# Editing an antibody Fv against a DUF3006 protein

The target was a DUF3006 domain-containing protein from Bacillota, possibly just one domain of it: MKAVIDRWEGEYAVLDIQGKIANIKKDQIPPDAREGDVLVKKHGQWMVDRKSSEKIKQETDHLADELWED

The starting antibody Fv was: VH: EVQLVESGGGVVQPGRSLRLSCAASGFTFSNANMHWVRQAPGKGLEWVAVISSNGSEKYYADSVKGRFTISRDNSKSTLYLQMNNLRAEDTAVYYCARDRKGRSGSGRFVIQPIGYWGQGTLVTVSS VL: QSVLTQPPSVSAAPGQKVTISCSGSSSNIGFLQVSWYQQLPGTAPKLLIYDDDDRPSGIPDRFSGSKSGTSATLGITGLQTGDEADYYCGTWDLSLEADVFGGGTKLTVL

Predicted structure:
Amino acid sequence: MKAVIDRWEGEYAVLDIQGKIANIKKDQIPPDAREGDVLVKKHGQWMVDRKSSEKIKQETDHLADELWED
Amino acid sequence: EVQLVESGGGVVQPGRSLRLSCAASGFTFSNANMHWVRQAPGKGLEWVAVISSNGSEKYYADSVKGRFTISRDNSKSTLYLQMNNLRAEDTAVYYCARDRKGRSGSGRFVIQPIGYWGQGTLVTVSS
Amino acid sequence: QSVLTQPPSVSAAPGQKVTISCSGSSSNIGFLQVSWYQQLPGTAPKLLIYDDDDRPSGIPDRFSGSKSGTSATLGITGLQTGDEADYYCGTWDLSLEADVFGGGTKLTVL
Repeated sequence: MKAVIDRWEGEYAVLDIQGKIANIKKDQIPPDAREGDVLVKKHGQWMVDRKSSEKIKQETDHLADELWED
Repeated sequence: EVQLVESGGGVVQPGRSLRLSCAASGFTFSNANMHWVRQAPGKGLEWVAVISSNGSEKYYADSVKGRFTISRDNSKSTLYLQMNNLRAEDTAVYYCARDRKGRSGSGRFVIQPIGYWGQGTLVTVSS
Repeated sequence: QSVLTQPPSVSAAPGQKVTISCSGSSSNIGFLQVSWYQQLPGTAPKLLIYDDDDRPSGIPDRFSGSKSGTSATLGITGLQTGDEADYYCGTWDLSLEADVFGGGTKLTVL
């Protein structure tokens, strides 16, 4: 099961999980994780999936900024 | 001031249909995901279904898939549950419920806890 | 039966502390956040704890929540007779694409 960090909001990471949004507290997320990183959970801990994160970063670098209301 | 008032419960025979309604007030109905949760007499809570704020996404418990349909009319601030082919095990108090409130959204379904509950309407399925 | 497992009952004297456990899996508690609901006799449930350990406005701090791995715990200190109720844990399950509840725990204050 993989999640993508969509953005940070206050004390929460906004995660995209198969098109659904989950708000997960920041203290559960690896401190080196950044927006657009792919996360997996192994042995109860969130971890950056480096391989998937690099692929998504390359694809995302070609897209316009999101039209995001905050 | 959030109010959720269920109606449409009653006694019906197995195999028949019933439609529940929930009148919502005290909040902007079209901004909230809405749920049905049921509780058989003397038993625990069983989640039934959820519908997203604009109605584009619906999810159901396995026990009701194919028989129950959740819907909403945002112009009337009303949530519905159509229950077809009712069985004895569908006997329960049915609660209308609203999620707590999304922290963010891009029009996608936001997984959230249930924040507000109505008082329920009793459905009895009996021969 | 229930996707989330709770003890059927707990009891303690007024003023004491109780804990109520909720055991789940990696597809629910282990991945997402837990809520707790209180149902007083003859009433609808109400939200007691959300996001593992946060309290809605109006819930006193003698109610607390915690999570470790695939298990969550509700703590109640300074127990009062008015705390006598059924307590449910709940969360979303990613595999079922559904909210799931525990079977409920009846708290008796003796």

The site lay mainly on the target's strands. Heavy Phe109 and Ile111, in CDR-H3, made backbone hydrogen bonds with the target's Ile21 and packed against its Lys20. Light Phe31 rested among the target's Met1, Ile17, Lys41 and Trp46, while light Asp51, Asp53 and Asp54 gathered around its Lys25.

All structures and binding changes here were computed, with each variant judged by its predicted interface, and none was measured. Numbering runs sequentially along each chain, and antibody residues are labelled heavy or light. Each round was built on the best design so far, the reference, and compared with it.

## Around the target's Lys20 and Ile21

Round 1 changed heavy isoleucine 111 to arginine and light aspartate 51 to histidine, and predicted binding was greatly reduced. The complex could not be placed reliably. Arginine would bring positive charge beside the target's Lys20, and histidine might disturb the hydrogen bond to its Tyr12, so either could have been responsible.

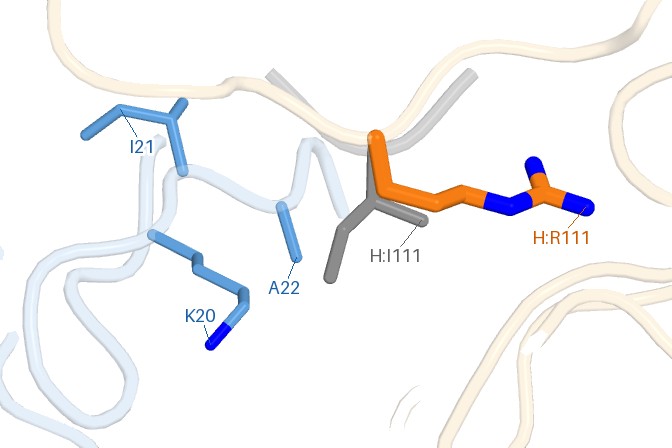
Heavy isoleucine 111 to arginine, overlaid on the earlier pose, with the old side chain gray, the new one orange and target Lys20, Ile21 and Ala22 blue. Only one of the repeated predictions is pictured each time, with dashes for its possible hydrogen bonds; the text counts only contacts that most of the models share.

In round 2, heavy tyrosine 59 to glycine and heavy isoleucine 111 to serine were predicted to diminish binding sharply. No dependable pose emerged. Both original side chains had packed against the target's Lys20, and such small replacements probably left its long hydrocarbon stem uncovered.

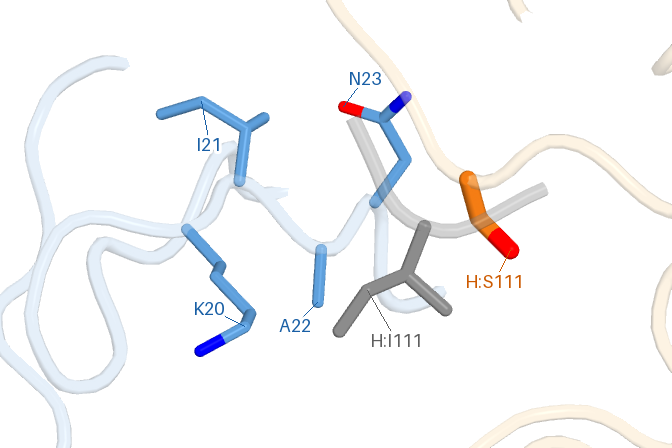
Heavy isoleucine 111 to serine, overlaid on the earlier pose near target Lys20 to Asn23.

Round 3 paired light glycine 30 to serine with light glutamate 97 to tyrosine, which was expected to hurt badly. Again the pose was uncertain. Tyrosine could not keep the glutamate's salt bridge to the target's Lys20, and serine may have strained the backbone that hydrogen-bonded to its Lys41.

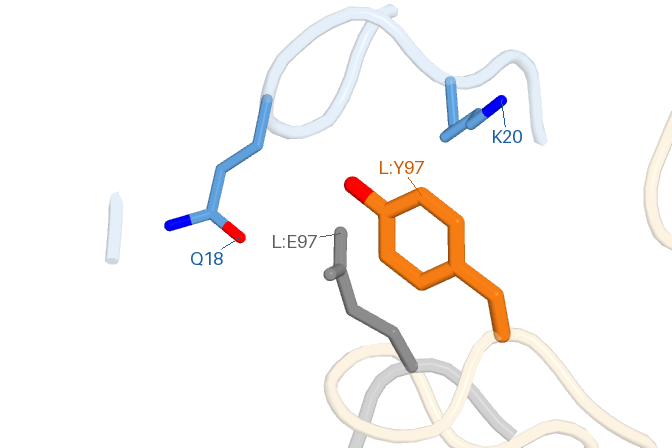
Light glutamate 97 to tyrosine, with target Gln18 and Lys20.

## CDR-H3 and the surrounding loops

With heavy arginine 103 to tyrosine and heavy serine 106 to aspartate in round 4, predicted binding improved. Neither position held a steady target contact before or after. The pose shifted, bringing heavy Arg108 near the target's like-charged Arg7, which hardly explained a gain. A less positive loop may have suited this lysine-rich surface. Both edits entered the reference.

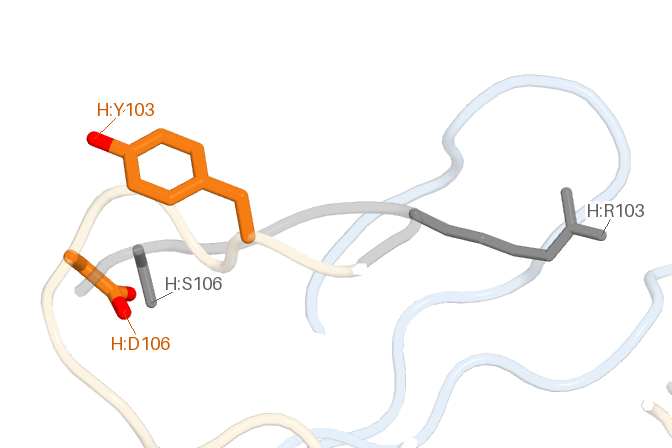
Heavy arginine 103 to tyrosine and serine 106 to aspartate, the old binder overlaid on the new pose, with no target residue close enough to draw.

Round 5 took heavy tyrosine 103 to histidine and light leucine 32 to glycine, and predicted binding fell steeply. Heavy 103 still made no steady contact. Light Leu32 had only grazed the target's Ile17 and Ala22, but that contact vanished, as did light Phe31's packing on the target's Lys41. Glycine may have loosened CDR-L1.

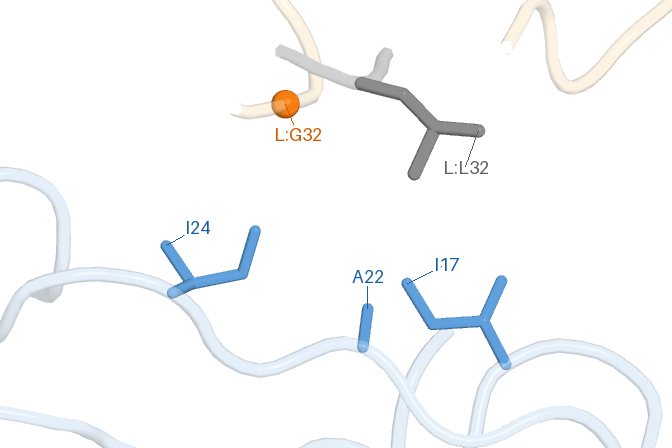
Light leucine 32 to glycine, with target Ile17, Ala22 and Ile24.

Heavy tyrosine 59 to tryptophan and light aspartate 51 to isoleucine, in round 6, were expected to hurt. Tryptophan kept the packing on the target's Lys20. Isoleucine traded hydrogen bonds to the target's Tyr12 and Lys25 for packing, and light Asp54 picked up a bond to Tyr12. The extra bulk at either position may have fitted poorly.

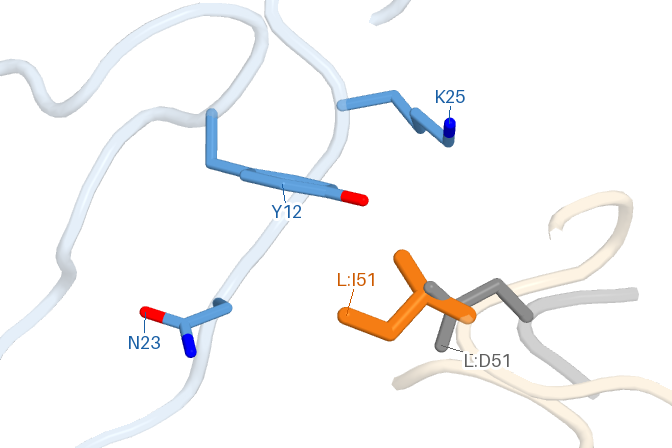
Light aspartate 51 to isoleucine, with target Tyr12, Asn23 and Lys25.

Round 7 changed heavy glycine 107 to arginine and heavy glycine 115 to alanine, leaving predicted binding essentially unchanged. Neither position engaged the target steadily in either form, and the loop apparently had room for both side chains. The reference stayed as it was.

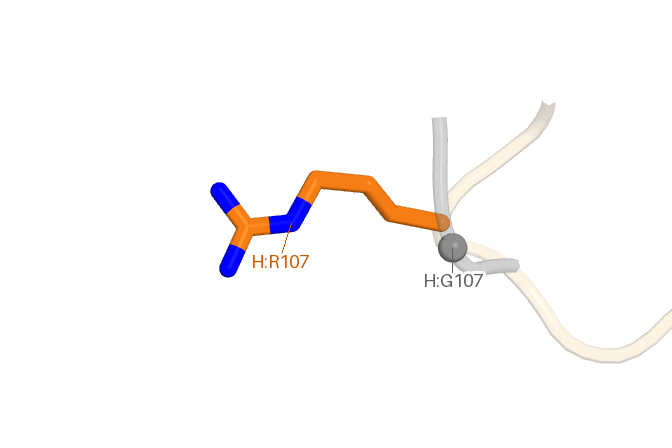
Heavy glycine 107 to arginine, with no target residue close enough to draw.

## The light chain's face and its heavy neighbours

In round 8, heavy tyrosine 59 to asparagine and light aspartate 54 to alanine were predicted to diminish binding. Alanine gave up the salt bridge to the target's Lys25. The pose shifted, with heavy Asn59 meeting the target's His43 instead of Lys20, and CDR-L1 lost its contacts with the target's Lys41 and Asn23.

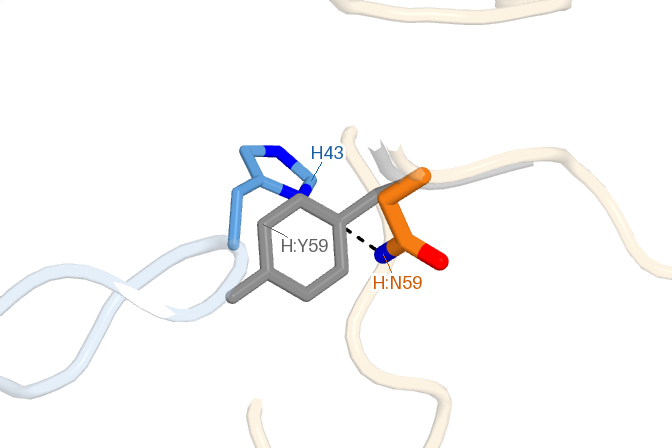
Heavy tyrosine 59 to asparagine beside target His43, the old binder overlaid on the new pose.

After light phenylalanine 31 to leucine and light aspartate 54 to tryptophan in round 9, predicted binding was about the same. Leucine kept only the target's Met1 and Trp46, while tryptophan replaced the salt bridge with packing on its Glu11, Tyr12 and Lys25. Heavy Arg108 lost salt bridges to the target's Asp6 and Asp16, but heavy Tyr103 gained a hydrogen bond to its Arg7. Gains and losses seemingly cancelled, and neither edit was kept.

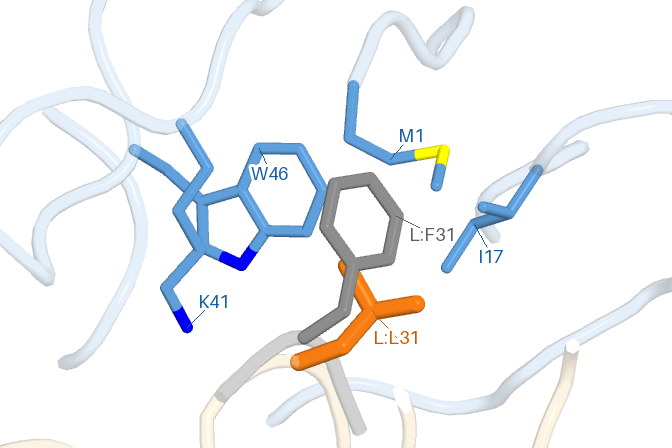
Light phenylalanine 31 to leucine, with target Met1, Ile17, Lys41 and Trp46.

Round 10 introduced light leucine 32 to phenylalanine and light aspartate 51 to tyrosine, and predicted binding dropped heavily. With no trustworthy pose, the cause was unclear, but two new rings may have crowded the target's surface around Ala22 and Lys25.

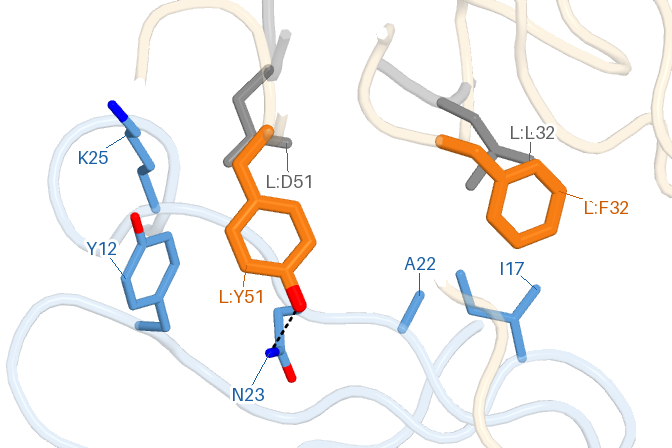
Light leucine 32 to phenylalanine and aspartate 51 to tyrosine, with target Tyr12, Ile17, Ala22, Asn23 and Lys25.

Light aspartate 51 to threonine and light leucine 94 to phenylalanine made little difference to predicted binding in round 11. Threonine lost the aspartate's hydrogen bonds but packed on the target's Lys25, and phenylalanine reached its Met1 as well as Ile17. Those hydrogen bonds were thus dispensable here, perhaps offset by the added packing. The edits were not retained.

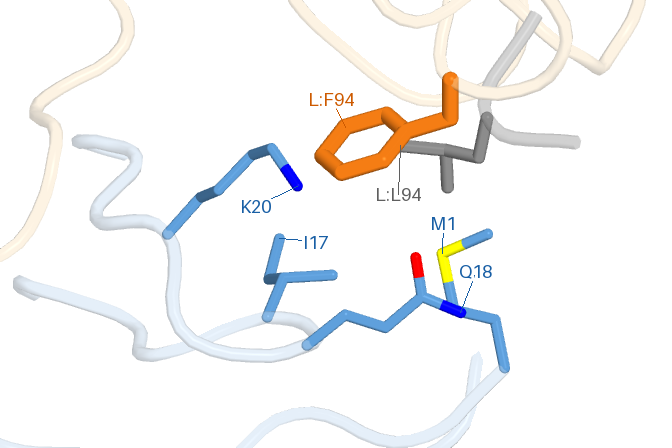
Light leucine 94 to phenylalanine, with target Met1, Ile17, Gln18 and Lys20.

## The central strand and its flanks

Round 12, heavy serine 104 to glutamate with heavy phenylalanine 109 to glutamate, was expected to hurt. Heavy 104 lost its faint contact with the target's Arg7. The antibody adopted a different pose, with heavy Glu109 against the target's Pro30 and Val48. Although opposite in charge to the target's Lys20, glutamate apparently could not stand in for the ring packed there.

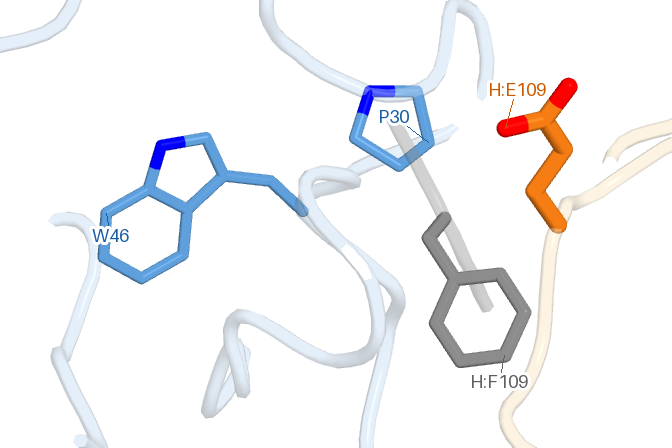
Heavy phenylalanine 109 to glutamate near target Pro30 and Trp46, the old binder overlaid on the new pose.

In round 13, heavy glutamate 57 to asparagine and light glutamate 97 to aspartate were predicted to boost binding. Heavy 57 had no steady target contact either way, and light 97 kept its salt bridge to the target's Lys20. The shorter acid may have held that lysine more neatly, though the contacts did not show which edit mattered. This variant became the reference.

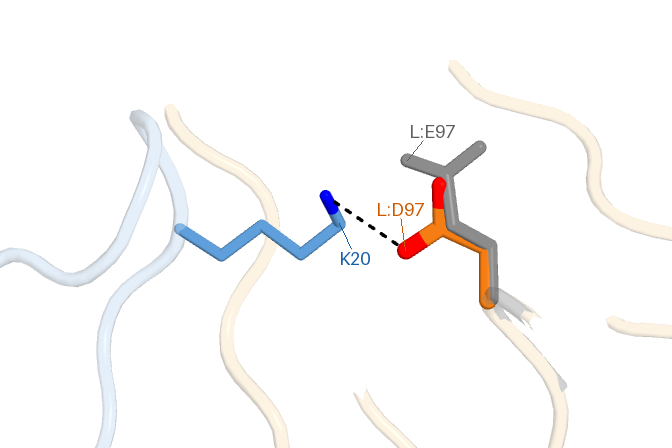
Light glutamate 97 to aspartate, with target Lys20.

Round 14 changed heavy valine 110 to leucine and heavy isoleucine 111 to tyrosine, and predicted binding was strongly reduced. Leucine extended its packing from the target's Ile21 to Ala22 and Asn23. Tyrosine kept the backbone bond to Ile21 but no longer packed on the target's Lys20, suggesting that backbone pairing alone was not enough.

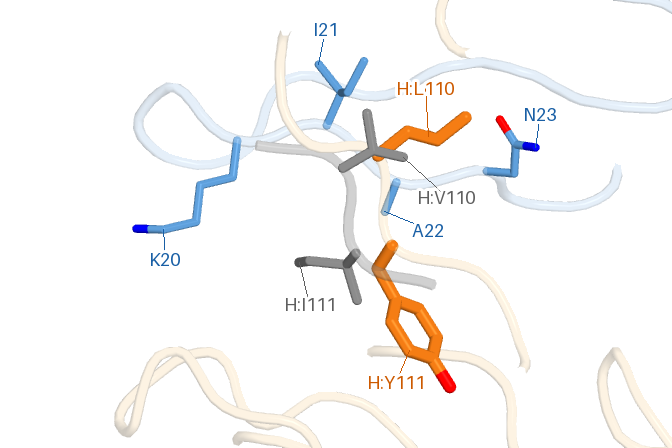
Heavy valine 110 to leucine and isoleucine 111 to tyrosine, with target Lys20 to Asn23.

Heavy isoleucine 111 to arginine returned in round 15 alongside light phenylalanine 31 to glutamine, a pair predicted to diminish binding severely. No reliable pose was found. Both edits put polar groups where hydrophobic ones had packed, against the target's Lys20 and its patch around Trp46 respectively.

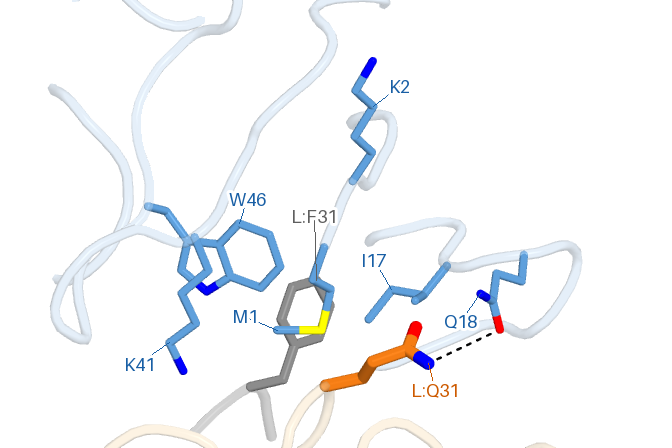
Light phenylalanine 31 to glutamine, with target residues including Met1, Ile17, Lys41 and Trp46.

With light aspartate 51 to glutamate and light aspartate 54 to threonine in round 16, predicted binding was reduced. The pose shifted and both positions left the target's Lys25. Light Glu51 formed a salt bridge with the target's Arg50 and packed on its Lys51, which light Thr54 only brushed. Keeping the charge at light 51 did not preserve the original arrangement.

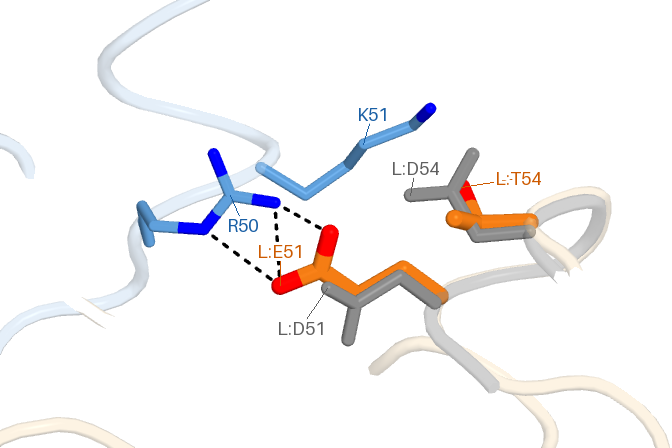
Light aspartate 51 to glutamate and aspartate 54 to threonine near target Arg50 and Lys51, the old binder overlaid on the new pose.

Round 17 combined heavy isoleucine 111 to phenylalanine with light leucine 94 to arginine, and was expected to hurt considerably. In a different pose, heavy Phe111 lay on the target's Met47, away from Lys20 and Ile21. Light Arg94 lost the target's Ile17 and scarcely reached Met1. A ring too bulky for its place, or a charge on a hydrophobic patch, could have driven the change.

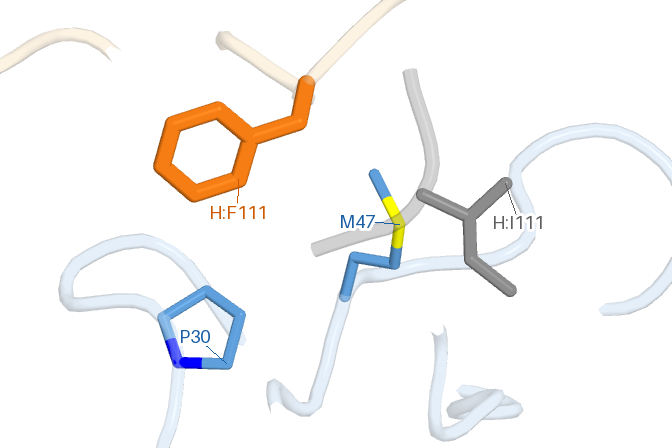
Heavy isoleucine 111 to phenylalanine near target Pro30 and Met47, the old binder overlaid on the new pose.

## What this target wants

The best design came from round 13 and carried heavy Asn57, Tyr103 and Asp106 with light Asp97: VH: EVQLVESGGGVVQPGRSLRLSCAASGFTFSNANMHWVRQAPGKGLEWVAVISSNGSNKYYADSVKGRFTISRDNSKSTLYLQMNNLRAEDTAVYYCARDRKGYSGDGRFVIQPIGYWGQGTLVTVSS VL: QSVLTQPPSVSAAPGQKVTISCSGSSSNIGFLQVSWYQQLPGTAPKLLIYDDDDRPSGIPDRFSGSKSGTSATLGITGLQTGDEADYYCGTWDLSLDADVFGGGTKLTVL

Its predicted binding was greatly improved over the start, although the modelled interface was only moderately confident. In this complex, heavy Tyr103 hydrogen-bonded to the target's Arg7, and heavy Arg108 formed salt bridges with its Asp6 and Asp16.

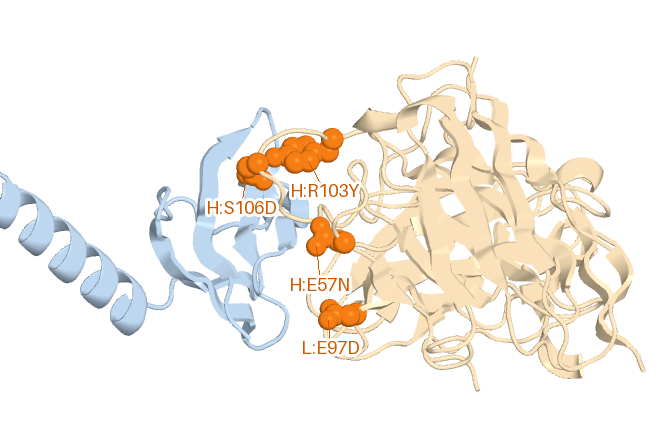
The whole final complex, with the target pale blue, the binder pale orange and side chains that differ from the start as orange spheres.

Because every round paired two edits, preferences at single positions remained inferences. The predictions favored heavy Phe109 and Ile111 paired with the target's Ile21 backbone, and its Lys20 enclosed by those side chains, heavy Tyr59 and an acid at light 97. They also favored hydrophobic residues at light 31 and 94 against the target's Met1 patch, and small CDR-L2 acids around its Lys25, although light Thr51 and Trp54 were each tolerated in one pairing.

The predictions argued against replacing heavy Ile111, since every variant that did so fared far worse. Enlarging light 51, swapping light Leu32 or heavy Tyr59, and putting polar groups on the hydrophobic contacts also accompanied losses. The predicted gains came from leaving that core intact, making CDR-H3 less positive, and pairing a neutral heavy 57 with a shorter acid at light 97.